Biochemist: What surface does this 67-residue minibinder cover? Its target is a lipocalin-like domain-containing protein from Spirosoma.

The target sequence is: MKKYYAFLVLLGIGFAACTKNNDVAPDSSSRIAGTYQLTYIRQDSADVVDSLVLPYIVGGQTVISGTITATRIAGTTPTDSLAVSLTVQGQASTSPLGRVEVRTNGNSYDLYSGTDKVGTADGTNIEIDTDPANTQTFRLVLRGKK

The starting binder is: SLEDFFLRGPYKYYVKASGGKKLSELSKEEKKEVMKKMIELIKKEQGNSIAAKLMEFFTDIAFMPAN

A model of the two together, with the target as the first chain:
Amino acid sequence: MKKYYAFLVLLGIGFAACTKNNDVAPDSSSRIAGTYQLTYIRQDSADVVDSLVLPYIVGGQTVISGTITATRIAGTTPTDSLAVSLTVQGQASTSPLGRVEVRTNGNSYDLYSGTDKVGTADGTNIEIDTDPANTQTFRLVLRGKK
Amino acid sequence: SLEDFFLRGPYKYYVKASGGKKLSELSKEEKKEVMKKMIELIKKEQGNSIAAKLMEFFTDIAFMPAN
Repeated sequence: MKKYYAFLVLLGIGFAACTKNNDVAPDSSSRIAGTYQLTYIRQDSADVVDSLVLPYIVGGQTVISGTITATRIAGTTPTDSLAVSLTVQGQASTSPLGRVEVRTNGNSYDLYSGTDKVGTADGTNIEIDTDPANTQTFRLVLRGKK
Repeated sequence: SLEDFFLRGPYKYYVKASGGKKLSELSKEEKKEVMKKMIELIKKEQGNSIAAKLMEFFTDIAFMPAN
């Protein structure tokens, strides 16, 4: 009965053009939504791996910090919009990274851009990995934590 | 430096874009031009992937005018 209830509520709300899903259990897009503090950036290129732990602190002062923000996109397929923000010496900038489909995988969620897996999340931690299968010559890994 | 971090990571593209010069031999303006070329090479291979978007963002941050 729980499967039918959740399925029917999601379809009914969507078709009725309802903008609010108060009676629907949180879906995967809602469970990962929020702002994650960047803790780690890694770059892989063939024989070169380089990483940076964030916040980057020099002389007791934060020089580099950042966030990953996942924002739920309303719709029938669990989707979040991702954005990255960096603050460098007090100057903040933000860039959209695009939408990801959120697919449940056990106790966590896989993030997809089209057919490509580009990350994971569990509601507390998020990882963006541009090439987890290591099939390309350049790979970025970003990690964030709430 | 932040620009040096992002220049070192994509080494294959760095070698192609810089002609194999050492980072210490490049001015900041030359580093910016090399990074722009690296982004073009990434886009040629991967398209407008998340990696390409991140590298464009990192370039904009690393080479912002000083306040």

Structural biologist: It covers mostly beta strands, where leucine, valine and other hydrophobic side chains lie among polar ones. All structures and outcomes here are computed, not measured.

Biochemist: With that binder as the baseline, does Arg8 to Met cost us any binding?

Structural biologist: No, predicted binding holds, and the baseline stays. This first-helix position loses its salt bridge to target Asp50, and methionine only grazes target Val48. The bridge seems dispensable, though new contacts elsewhere may compensate.

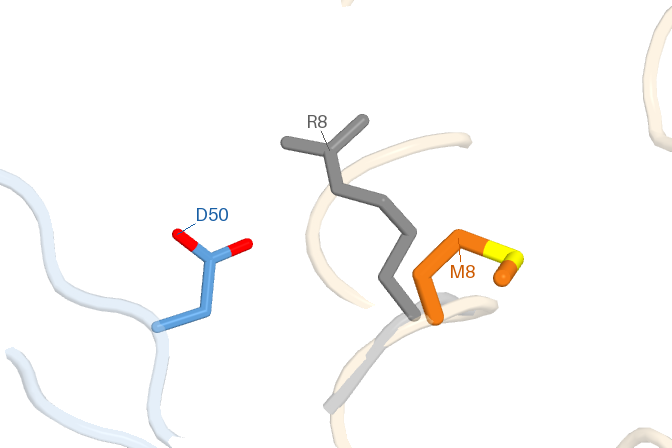
Arg8 to Met beside target Asp50, with the old side chain gray, the new one orange and target residues blue. These views use one predicted model apiece and draw its polar contacts as dashes; the discussion ignores those that don't recur across predictions.

Biochemist: What happens if we go with Phe57 to Tyr?

Structural biologist: Modelled binding is roughly unchanged, so phenylalanine stays. Either ring reaches from the fourth helix to target Val84, Leu86 and Ser93 through Ser95. Tyrosine adds hydrogen bonds to the target backbone at Leu86 and Ser93, which may only repay the cost of taking its hydroxyl out of water.

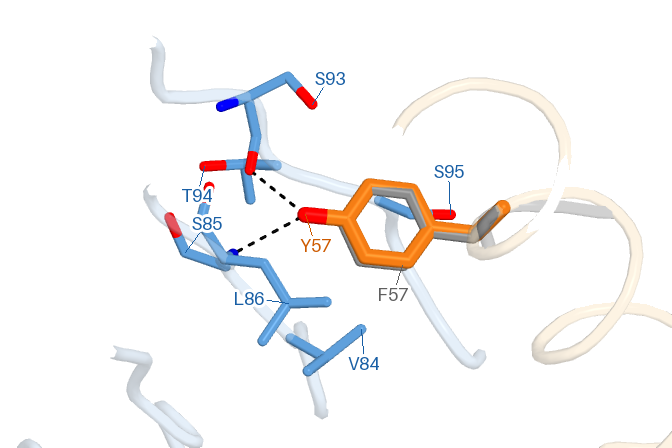
Phe57 to Tyr, with target Val84 through Leu86 and Ser93 through Ser95.

Biochemist: Is binding lower or higher after Phe5 to Tyr plus Gly9 to Ala?

Structural biologist: Neither, by prediction, and the pair is set aside. In the first helix, Tyr5 keeps a backbone hydrogen bond to target Gln43 but gives up packing against target Ile41 and Asp50 through Leu52. In the following loop, Ala9 rests against target Gln43 and Phe138, which glycine only brushes. A loss and a gain may cancel.

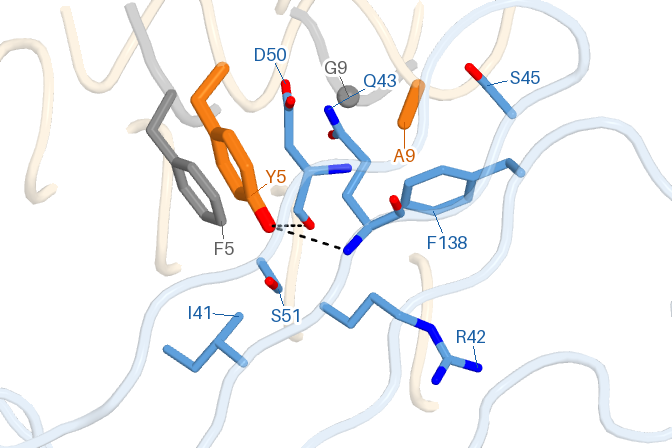
Phe5 to Tyr and Gly9 to Ala near target Ile41, Gln43, Asp50 and Phe138.

Biochemist: Does Glu45 to Ile cost us anything?

Structural biologist: No, it brings a large predicted gain and becomes the baseline. Local contacts don't explain that: this third-helix glutamate hardly reaches target Thr137, and isoleucine has no lasting target contact. Elsewhere, binder Leu2 picks up target Val63, Ile64 and Gln89 while some other contacts go, so the binder may sit differently.

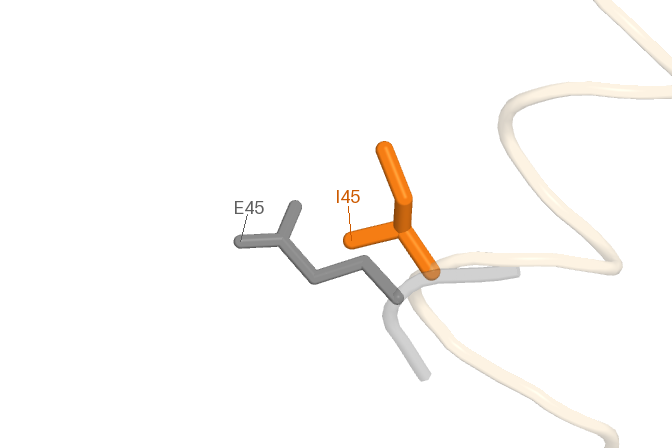
Glu45 to Ile, with the old binder laid onto the new pose and no target residue near enough to draw.

Biochemist: What happens with Asp60 to Lys and Pro65 to Leu together?

Structural biologist: Predicted binding improves, and both join the baseline. In the fourth helix, Leu65 meets target Val88, where proline has no stable contact. Neither residue at binder position 60 engages the target steadily. The added hydrophobic contact is a plausible cause, but neither mutation appears alone.

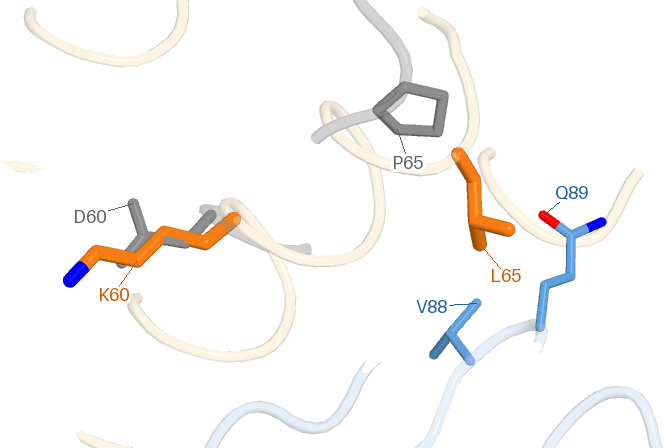
Asp60 to Lys and Pro65 to Leu, with target Val88 and Gln89.

Biochemist: Is binding lower or higher after Phe58 to His?

Structural biologist: Essentially the same in the model, so the baseline stands. This fourth-helix phenylalanine touches target Ile41, Gln43, Leu86 and Leu140, while the smaller, more polar histidine keeps only Leu140. The contacts leave that tolerance unexplained.

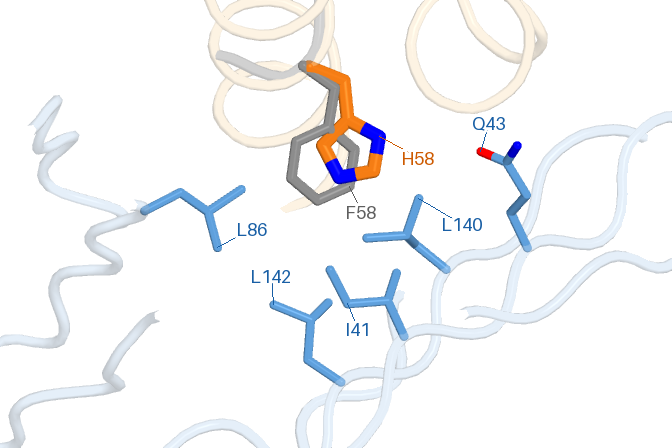
Phe58 to His among target Ile41, Gln43, Leu86, Leu140 and Leu142.

Biochemist: Is there a cost to Lys53 to Arg?

Structural biologist: None is predicted, nor any gain, so lysine stays. Both long, positive side chains lean from the fourth helix onto target Leu97, presumably through their hydrocarbon stems.

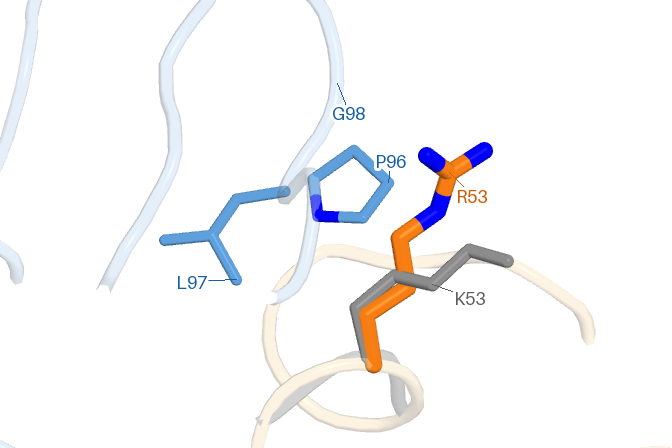
Lys53 to Arg beside target Pro96, Leu97 and Gly98.

Biochemist: What does Phe57 to Val do to binding?

Structural biologist: It is predicted to weaken it, and the mutant is dropped. Valine retains target Val84 but loses the ring's contacts with target Leu86 and Ser93 through Ser95. Its branching near the backbone also suits helices poorly, which may contribute.

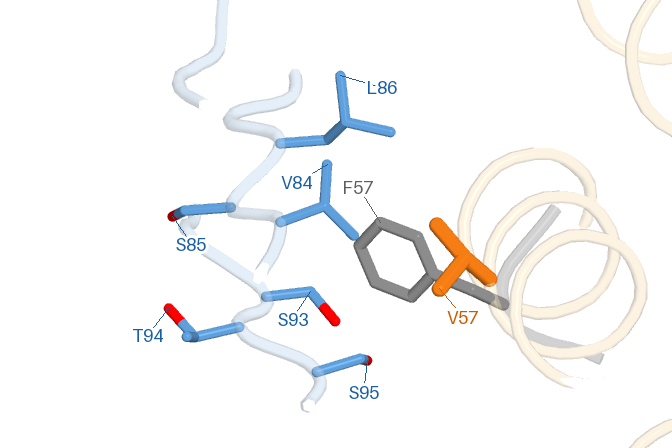
Phe57 to Val facing target Val84, Leu86 and Ser93 through Ser95.

Biochemist: Is binding lower or higher after Gln46 to Ile with Leu65 to Phe?

Structural biologist: Lower, as computed, so neither is kept. Position 46, in the binder's third helix, loses contact with target Phe138, while Phe65 keeps target Val88 and adds Ile64. Either the lost contact or the bulkier ring could be responsible.

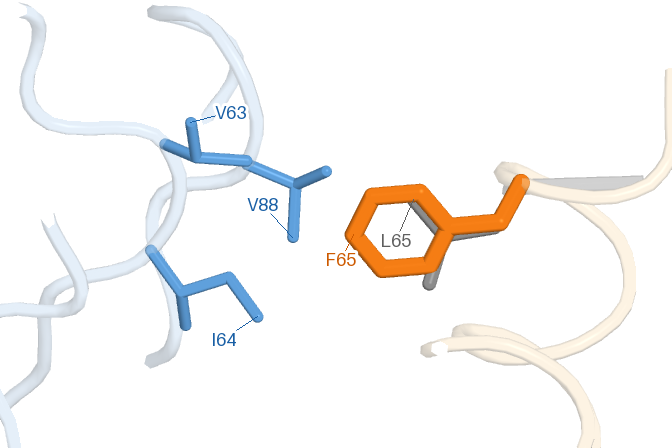
Leu65 to Phe near target Val63, Ile64 and Val88.

Biochemist: Do we lose anything with Ile50 to Met?

Structural biologist: No, binding is expected to hold, and isoleucine stays. Both hydrophobic side chains reach from the fourth helix to target Leu97 and Val118, apparently doing the same job.

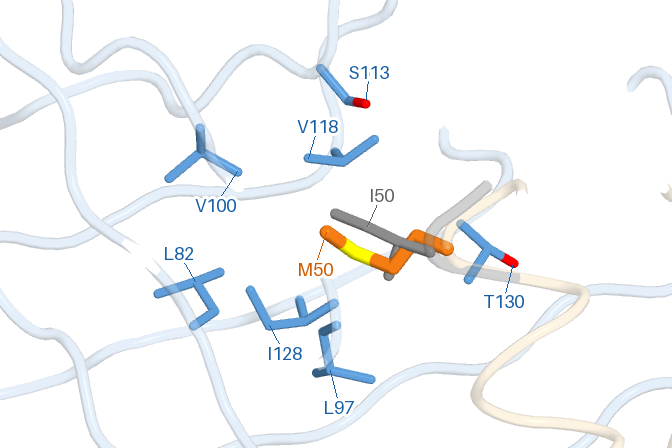
Ile50 to Met among target residues including Leu97, Val100 and Val118.

Biochemist: What happens if we take Ile50 to Trp and Leu54 to Tyr?

Structural biologist: Predicted binding gets weaker, so the baseline stands. Trp50 adds contacts with target Gly98, Val100 and Ile128, plus a hydrogen bond to the backbone of Leu97. One turn along, Tyr54 keeps target Leu97, Leu140 and Leu142 and adds Thr130. However, binder Ala51 loses target Thr130, and binder Phe58 loses target Leu86. The extra bulk may unseat the helix.

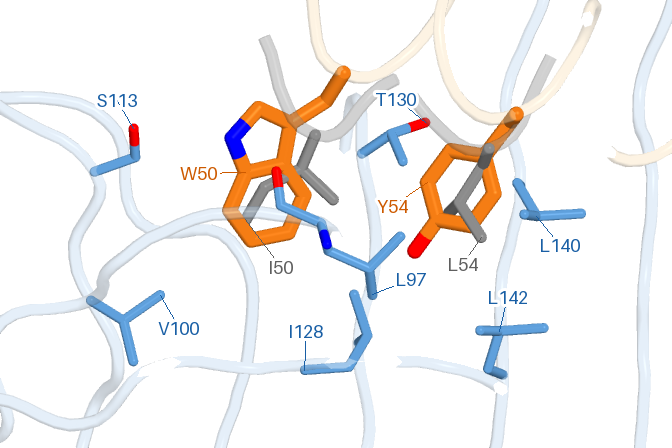
Ile50 to Trp and Leu54 to Tyr, with target Leu97, Ile128, Thr130, Leu140 and Leu142.

Biochemist: Is binding lower or higher after Gln46 to Val?

Structural biologist: Neither in the prediction, and glutamine stays. Valine loses target Phe138 just as isoleucine does, so that contact seems optional. This casts suspicion on binder Phe65 in the earlier pair, without isolating it.

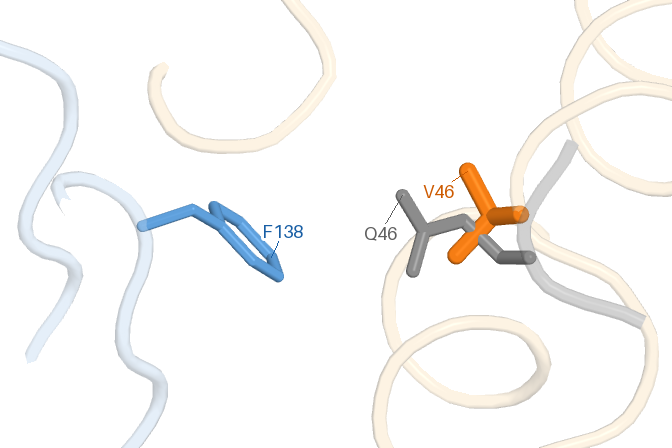
Gln46 to Val beside target Phe138.

Biochemist: Does Phe5 to Thr cost us binding?

Structural biologist: No, modelled binding holds, leaving the baseline as it is. Threonine sheds the ring's packing against target Ile41 and Asp50 through Leu52 but, like tyrosine, preserves the backbone hydrogen bond to target Gln43. The ring looks unnecessary.

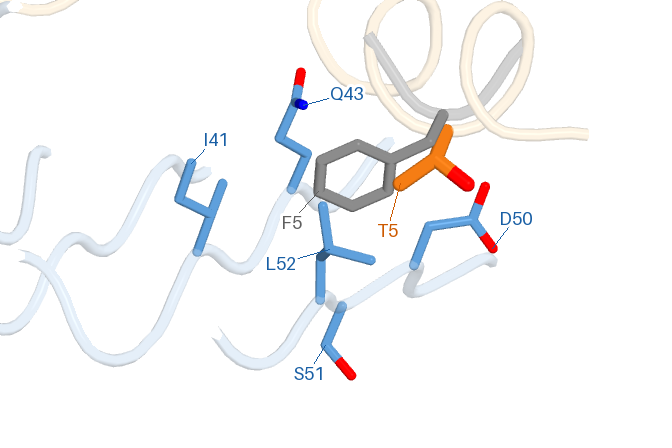
Phe5 to Thr near target Ile41, Gln43 and Asp50 through Leu52.

Biochemist: And what happens with Phe57 to Ser?

Structural biologist: Predicted binding hardly moves, and phenylalanine remains. Serine only skims target Val84, Leu86 and Ser95, so lost ring packing alone cannot explain the valine result. Valine's branched shape may be the problem, but the contacts don't settle it.

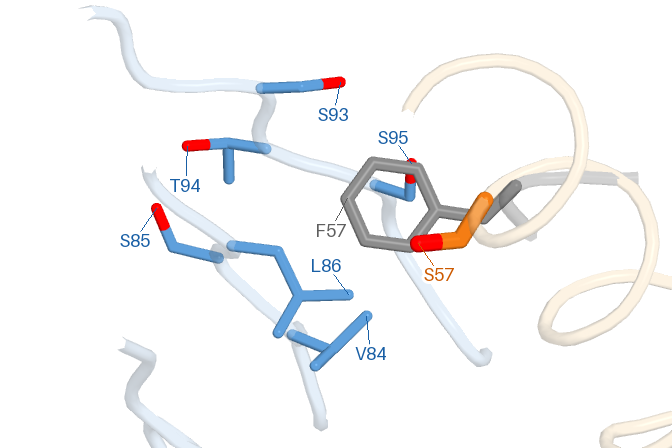
Phe57 to Ser opposite target Val84, Leu86 and Ser93 through Ser95.

Biochemist: Is binding lower or higher after Phe6 to His?

Structural biologist: Far lower by prediction, so the mutant is dropped. Phenylalanine extends from the first helix onto target Ile64 and Leu86, whereas histidine finds no steady partner. Binder Ile61 also loses target Val88. This greasy patch probably suits a polar ring poorly.

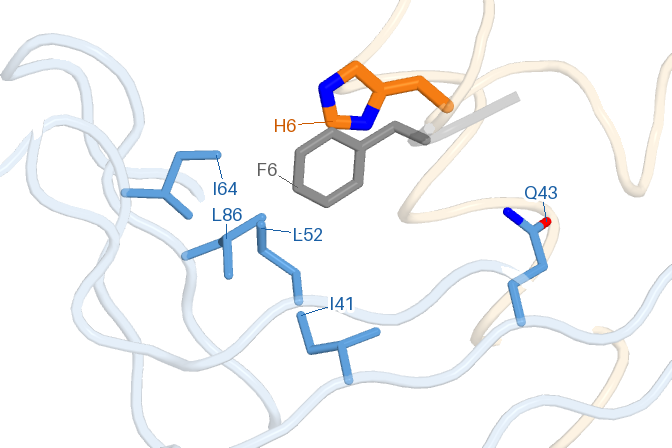
Phe6 to His among target Ile41, Gln43, Leu52, Ile64 and Leu86.

Biochemist: Does Gly9 to Ala by itself cost anything?

Structural biologist: No, it gains predicted binding and enters the baseline. Alanine keeps the backbone hydrogen bond to target Gln43 and adds packing against Gln43 and Leu140. Its methyl may fill a small gap and stiffen the loop. Earlier, binder Tyr5 or the different baseline may mask this benefit.

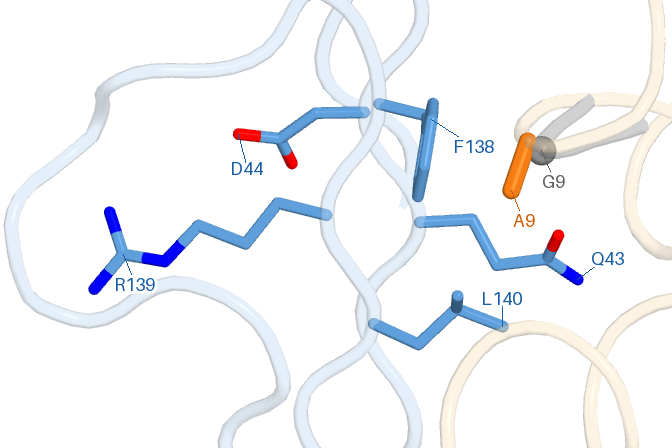
Gly9 to Ala near target Gln43, Asp44 and Phe138 through Leu140.

Biochemist: What happens if we combine Phe6 to Leu with Met64 to Ala?

Structural biologist: Computed binding is roughly unchanged, so neither is adopted. Leu6 keeps a backbone hydrogen bond to target Gln43 but loses Ile64 and Leu86. In the fourth helix, Ala64 gives up target Val88 and Gln91. Since leucine is tolerated in this pair, histidine's penalty may reflect polarity more than lost packing.

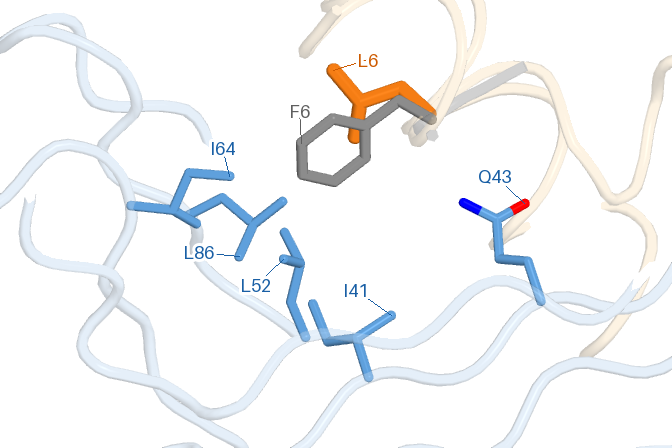
Phe6 to Leu with target Ile41, Gln43, Leu52, Ile64 and Leu86.

Biochemist: Which design comes out best overall?

Structural biologist: The one carrying Gly9 to Ala, Glu45 to Ile, Asp60 to Lys and Pro65 to Leu. Its interface is confidently modelled, and it is predicted to bind far better than the start.

Its sequence is: SLEDFFLRAPYKYYVKASGGKKLSELSKEEKKEVMKKMIELIKKIQGNSIAAKLMEFFTKIAFMLAN

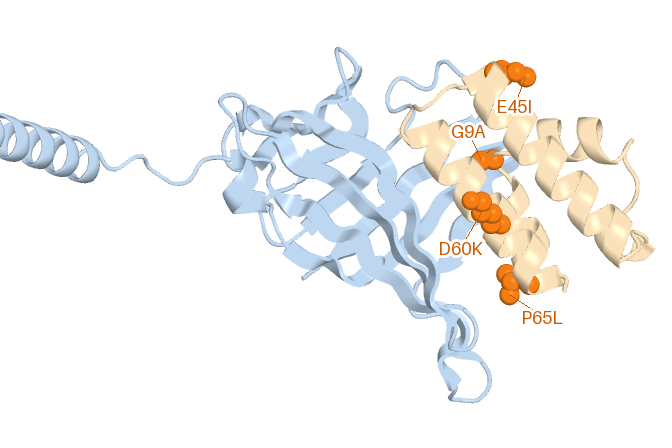
The final complex, with the target pale blue, the binder pale orange and side chains that differ from the start as orange spheres.

Biochemist: So what does this target want from a binder?

Structural biologist: The predictions favor hydrophobic coverage of its strands. Binder Phe6 covers target Ile64 and Leu86, binder Ile50 and Leu54 meet target Leu97, and binder Ile61 and Leu65 meet target Val88. Backbone hydrogen bonds link binder positions 5, 6 and 9 to target Gln43.

On the binder, they favor a nonpolar side chain at 6, alanine at 9, a medium hydrophobic residue at 50, Lys60 together with Leu65, and isoleucine over glutamate at 45, despite its lack of steady contact. The rings at 5, 57 and 58 can each be replaced. They disfavor histidine at 6, valine at 57, Trp50 with Tyr54, and Ile46 with Phe65, so touching more of the target is no guarantee of better predicted binding.